A tyrosine on a helix, flanked by phenylalanines in a site rich in lysine and arginine, marks the surface studied here on the ribonuclease P protein component from Desulfovibrionales. The binder is an 89-residue minibinder. All structures and binding changes are computed from a model's assessment of each variant's interface, and none is measured.

Target sequence: MSRLAWNKERRLLRSPEFKACYEQGKKHFTRSFILFILKRSSPGPGIRLGLTVSKKMGHAVARNRIKRVVREYFRLHQFDFDLPLDVVVVPKRNLEAKQLTLALATEEFTPLLSRLRAEAAAS

Starting binder: MEGLSPKDKAVLGAIENAVLIGLAVNDSEEEREELKRRIRENPKAALVELAEEVEEEFEMYGRDNGLEISPEDAARVLDNNPELIKLLQ

This is the structural model for those sequences.
């Protein structure tokens, strides 16, 4: 089973991919996150996710928890939002890592992604 | 810059990328202007701090160029090449 292979295809792994999001993407805000979202001209594999979690967010355990919860959200919803977007997620300094849950991530990300899905369907 | 090793060139590129990230991830104009001020007034300290803050992205930049670099390299390269600091401002 190739779960890791589709995970790699759905991850931003290279500095130029991150840079494109920062420079060319649209900046979106939620309560706890900044998202840089860049529309790709090429199709699939849907949303590709990158994470930038500054050391100012806390120790390695805290930073890794943020990464795990955000990655879990995007994995669980990858087919709900099958859009050709490169997304870099950046936690804001007001985010407390131990308070971050999948439910919180869902409350913050799903309304944004639902709007983007609706916008893509109307085009 | 002439005379820079491939590793030192990659370190400078990674510092530039760290500045881009640092400016991009601030959520207010006030925070962005404060970062710019720190880079103008105390550039070596600010650039090294940025490299350390985004260590994973710094290291990724190195690997994309086939090199192993770290934020510790930032201080060394800036100390050895002080004239290059103004290119990063």
């Amino acid at each position: 089973m190739s779960r890791l292979a589709w995970n790699k295809e759905r991850r931003l792994l290279r500095s130029p991919e991150f840079k494109a999001c920062y420079e060319q993407g649209k900046k979106h805000f939620t309560r706890s996150f900044i998202l840089f979202i860049l529309k790709r001209s090429s199709p699939g594999p849907g949303i590709r996710l990158g994470l930038t979690v500054s050391k100012k967010m806390g120790h390695a355990v805290a930073r890794n928890r943020i990464k795990r919860v955000v990655r879990e959200y995007f994995r669980l919803h990858q087919f709900d939002f099958d859009l050709p977007l490169d997304v870099v997620v950046v936690p804001k300094r007001n985010l407390e890592a131990k308070q971050l849950t999948l439910a919180l991530a869902t409350e913050e990300f799903t309304p944004l992604l639902s709007r983007l899905r609706a916008e893509a369907a109307a085009s | 810059m002439e005379g820079l090793s491939p590793k030192d060139k990659a370190v400078l590129g990674a510092i530039e990328n760290a500045v881009l990230i640092g400016l991009a991830v601030n959520d207010s104009e006030e925070e962005r202007e404060e970062l710019k001020r720190r880079i103008r007034e105390n550039p070596k300290a600010a650039l090294v701090e940025l490299a350390e803050e985004v260590e994973e992205e710094f290291e990724m930049y190195g690997r994309d160029n086939g090199l192993e670099i770290s934020p510790e390299d930032a201080a060394r390269v800036l100390d050895n090449n002080p004239e290059l600091i103004k290119l990063l401002q």

Initially, the binder's first helix lays L20, I21 and A24 against target Y22. Binder E53, E55 and E56 pair with target lysines, while M60 and D64, on the fourth helix, meet target R14. Each trial mutates the best design so far, beginning with this one.

Trial 1. Do V25Y and E56Y raise, lower or preserve binding?

Prediction: They lower it sharply. Binder V25 originally rests against target V90, and E56 forms a salt bridge with target K67. The tyrosines add bulk and remove a charge, but the variant cannot be placed reliably, leaving the cause unresolved.

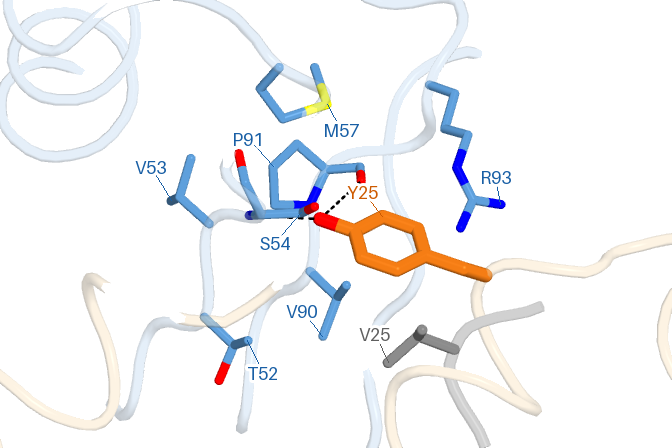
V25Y near target V90, P91 and R93, with the old side chain gray, the new one orange and target residues blue. Dashes in these pictures mark polar contacts in a single prediction; the description keeps to bonds found in a majority of the models.

Trial 2. Do N26Y and E55L hurt or help binding?

Prediction: Neither. Binder loop residue 26 keeps its backbone hydrogen bond to target K27 and adds hydrogen bonds to target K56 and R93. Binder L55 still touches target K55 but cannot form the salt bridge. Gain and loss may cancel, and the starting design stays.

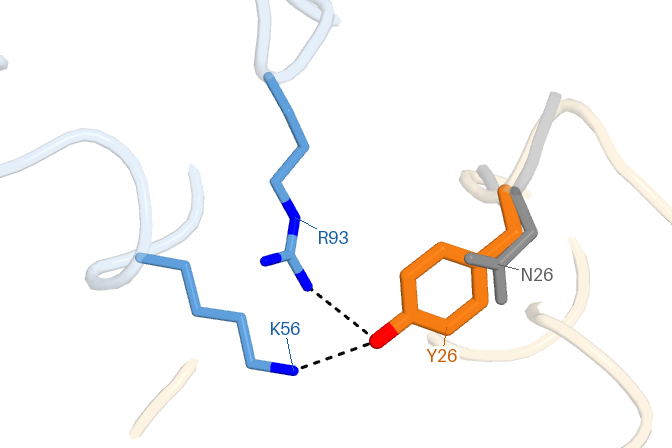
N26Y with target K56 and R93.

Trial 3. Would N26A be worth keeping for binding purposes?

Prediction: Yes, binding improves. The bond to target K27 uses the binder's backbone, so alanine preserves it, and neighboring V25 gains contact with target F36. A smaller side chain may let the end of the first helix settle more snugly. N26A is carried forward.

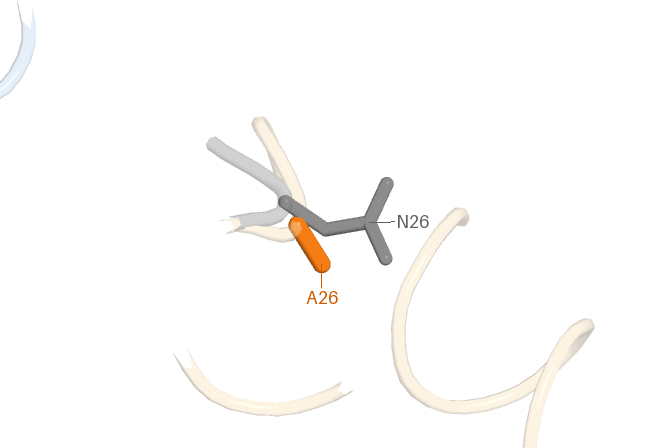
N26A, with no target residue close enough to be drawn.

Trial 4. What happens to binding with E57T and D64Q?

Prediction: It gets much weaker. Binder E57 ordinarily lies against target T52, while D64 pairs with target R14 and hydrogen-bonds to target S15. The variant has no dependable docking arrangement. Removing two acids opposite a basic surface is a plausible cause, though their effects cannot be separated.

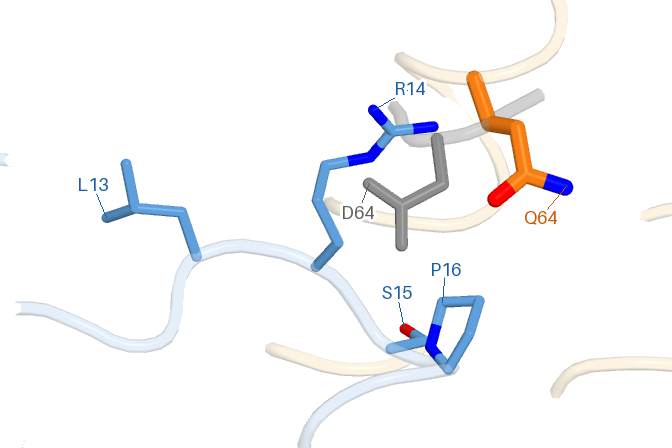
D64Q overlaid on the earlier pose, with target L13, R14, S15 and P16.

Trial 5. In which direction does A24E push binding?

Prediction: Steeply downward. Binder A24 sits against target Y22 and F36. Glutamate retains those contacts and even adds a salt bridge to target K27, but binder A26 loses its backbone bond to that lysine. A long, charged side chain probably fits poorly beside these aromatic rings.

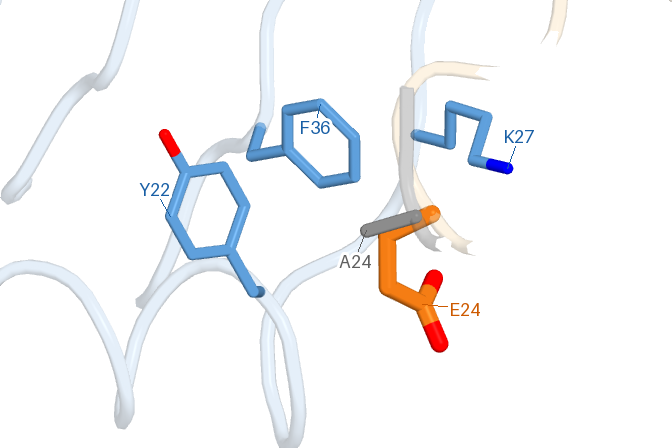
A24E with target Y22, K27 and F36.

Trial 6. Do L20F and D64N raise, lower or preserve binding?

Prediction: They lower it greatly. Binder F20 keeps leucine's contacts with target K19 and E23 and also reaches Y22. Binder N64 still hydrogen-bonds to target S15 but loses the salt bridge to R14. The missing charge may be responsible, although the larger ring could also interfere.

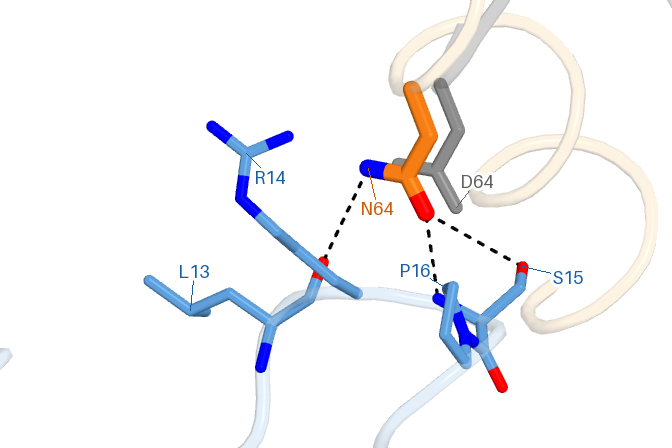
D64N with target L13, R14, S15 and P16.

Trial 7. Do A24V and Y61A hurt or help binding?

Prediction: They hurt badly. Binder V24 retains alanine's contacts, yet A26 again loses its bond to target K27, suggesting crowding. On the fourth helix, binder residue 61 loses its backbone bond to target S15, and D64 also gives up a bond to that serine. Either region could explain the decline.

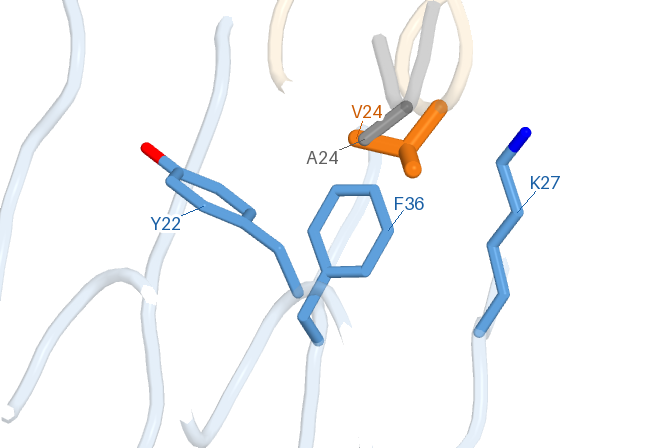
A24V with target Y22, K27 and F36.

Trial 8. Would E31Q and E55P be worth keeping?

Prediction: No, binding declines steeply. Salt bridges disappear between binder E31, on the second helix, and target R93, and between binder E55 and target K55. Binder L20 and A24 also shed contacts. Beyond the lost charges, proline may distort the start of the fourth helix.

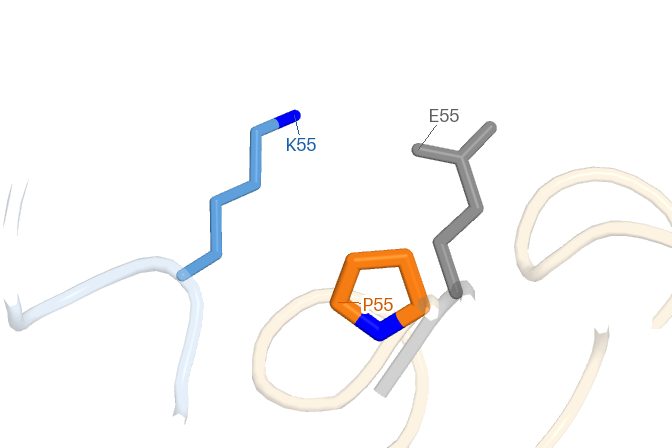
E55P with target K55.

Trial 9. What happens to binding with E53A and E56K?

Prediction: It gets weaker. Binder A53, on the third helix, keeps the backbone bond to target K55 but loses the salt bridge to target K56, which binder E49 takes up. The binder's new lysine abandons target K67 and finds no lasting partner, plausibly because nearby positive charges repel it.

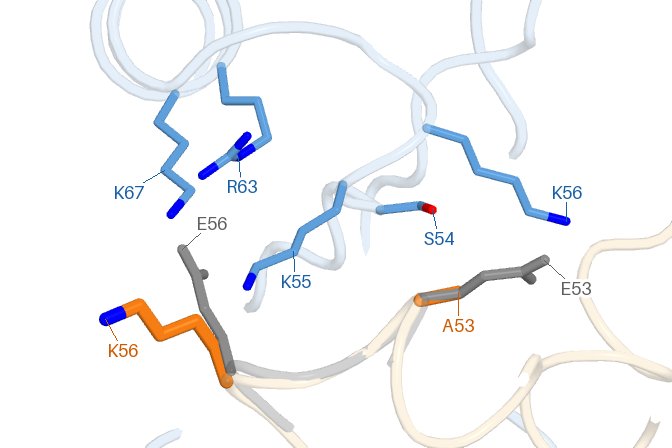
E53A and E56K with target S54, K55, K56, R63 and K67.

Trial 10. In which direction do E55R and Y61S push binding?

Prediction: Far downward. Arginine reverses the charge facing target K55, and serine replaces the large binder residue whose backbone bonds to target S15. Repulsion and lost bulk are both possible causes, but the modelled complex is too uncertain to show new contacts.

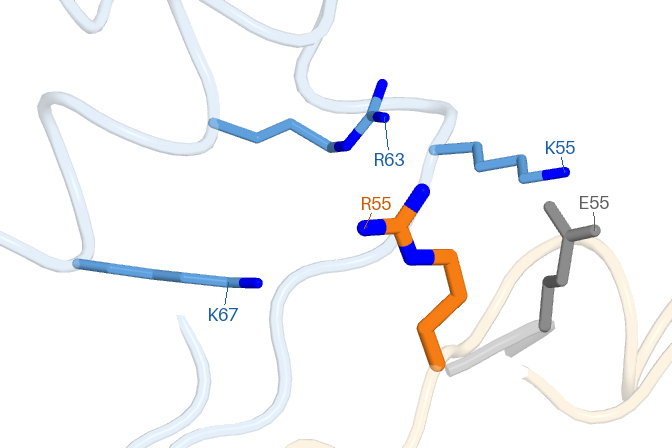
E55R with target K55, R63 and K67.

Trial 11. Do A24S and E55D raise, lower or preserve binding?

Prediction: They raise it. Binder S24 preserves the contacts with target Y22, F36 and K27, apparently being small enough to fit. The shorter acid at binder position 55 switches from target K55 to R63, which binder E56 now pairs with too. This network may help, but neither mutation is tested alone. Both are carried forward.

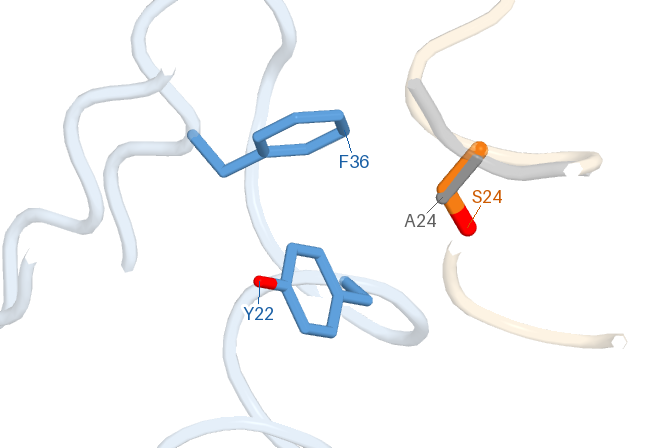
A24S with target Y22 and F36.

Trial 12. Does E53Q hurt or help binding?

Prediction: Neither. Glutamine gives up the salt bridge to target K56, keeps the backbone bond to target K55, and hydrogen-bonds to target S54 and the K56 backbone. These bonds may compensate for the charge. The best design so far retains E53.

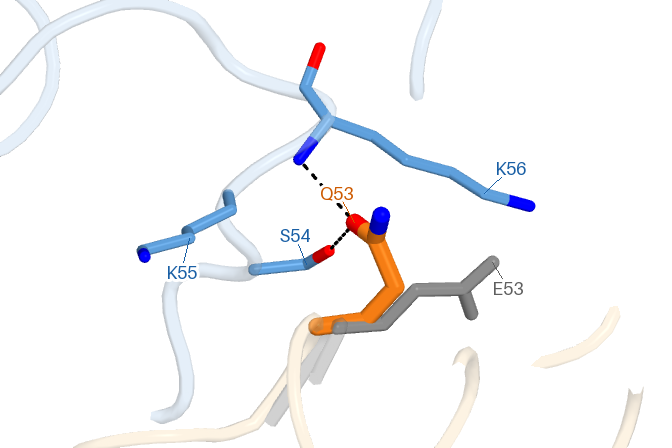
E53Q with target S54, K55 and K56.

Trial 13. Would D27E and V54Y be worth keeping?

Prediction: Yes, binding improves. Both lie in binder loops. Where D27 only grazes the target, the longer glutamate rests against target K92 and engages R93 through a salt bridge and a bond to its backbone. Binder Y54 reaches target T52 and S54, whereas valine makes no consistent contact. Added reach may help at either position, and both mutations are kept.

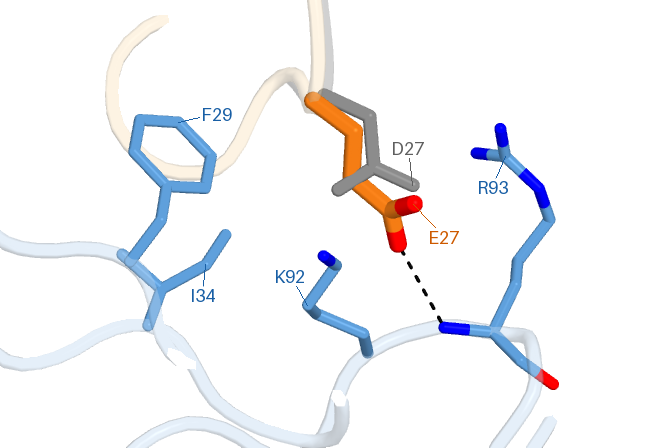
D27E with target F29, I34, K92 and R93.

Trial 14. What happens to binding with D55S and E56Q?

Prediction: It is roughly unchanged. Salt bridges to target R63 and K67 give way to hydrogen bonds with target K55 and K67. Neutral polar groups seem adequate here in this background, but the best design so far keeps its acids.

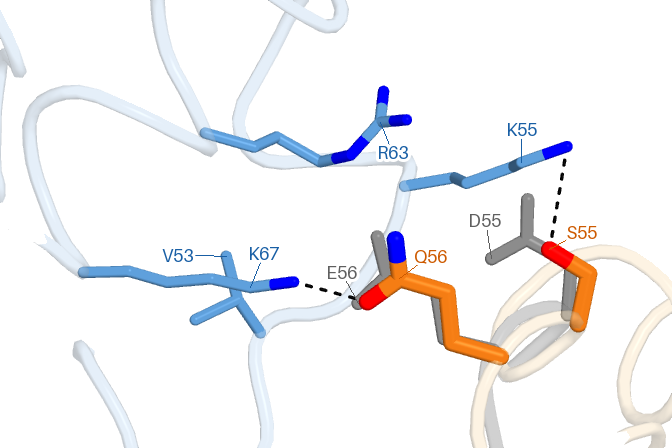
E56Q and D55S with target V53, K55, R63 and K67.

Trial 15. In which direction do V25D and E27D push binding?

Prediction: Downward. Binder residue 25 leaves target F36 and V90 to pair with R93, while the shortened binder residue 27 loses that arginine. The binder shifts, and its S24 parts from target Y22 and K27. The new salt bridge apparently cannot repay the disrupted fit.

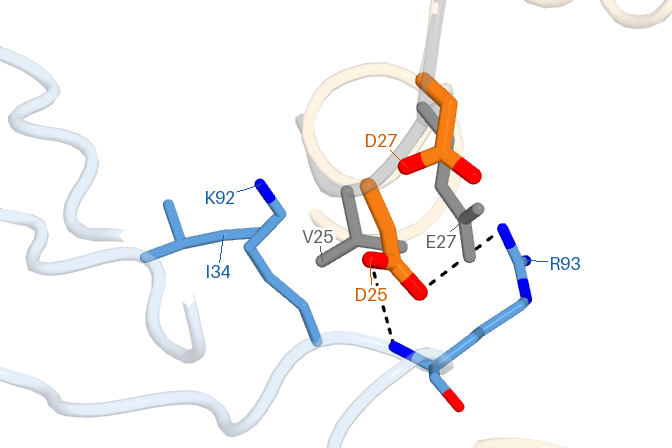
V25D and E27D, with the old binder overlaid on the new pose beside target I34, K92 and R93.

Trial 16. Do V25S and D64A raise, lower or preserve binding?

Prediction: They lower it. Binder S25 only skims the hydrophobic patch that valine covers at target F36 and V90. Binder A64 loses aspartate's hold on target R14 and S15, and binder M60 also leaves R14. Either loss could matter, and neither mutation is kept.

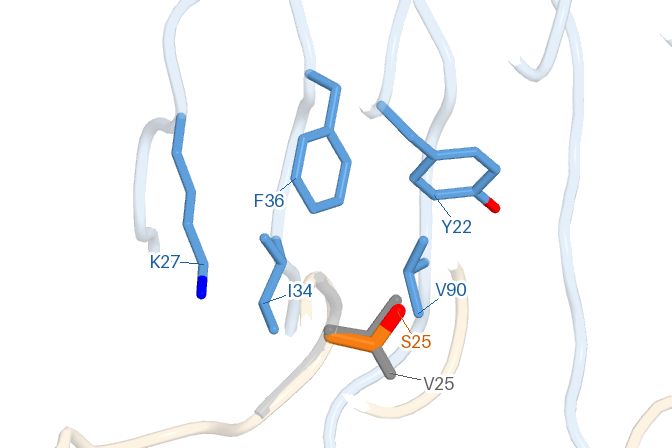
V25S with target Y22, K27, I34, F36 and V90.

The best design overall comes from trial 13 and carries A24S, N26A, D27E, V54Y and E55D. It is predicted to bind far better than the start, with a confidently modelled interface.

Final binder: MEGLSPKDKAVLGAIENAVLIGLSVAESEEEREELKRRIRENPKAALVELAEEYDEEFEMYGRDNGLEISPEDAARVLDNNPELIKLLQ

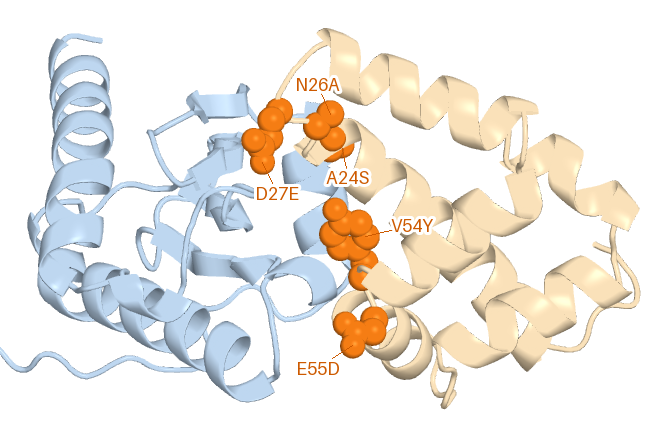
The final complex, with the target pale blue, the binder pale orange and side chains that differ from the start as orange spheres.

The predictions favor a close fit against the target's aromatic patch: hydrophobic binder L20 and I21 on target Y22, a small alanine or serine at binder position 24, valine at 25 against target F36 and V90, and alanine at 26, where the backbone supplies the bond.

Around that patch, they favor acids that reach basic partners, notably binder E27 and E31 at target R93 and binder D64 at target R14, along with binder Y54 against target T52 and S54. Binder positions 53, 55 and 56 accept acids or neutral hydrogen-bonding side chains. The predictions argue against larger residues at 24, replacing V25, Y61 or D64, proline at 55, and positive charge at 55 or 56. Most of these preferences rest on paired mutations, so individual contributions remain inferred.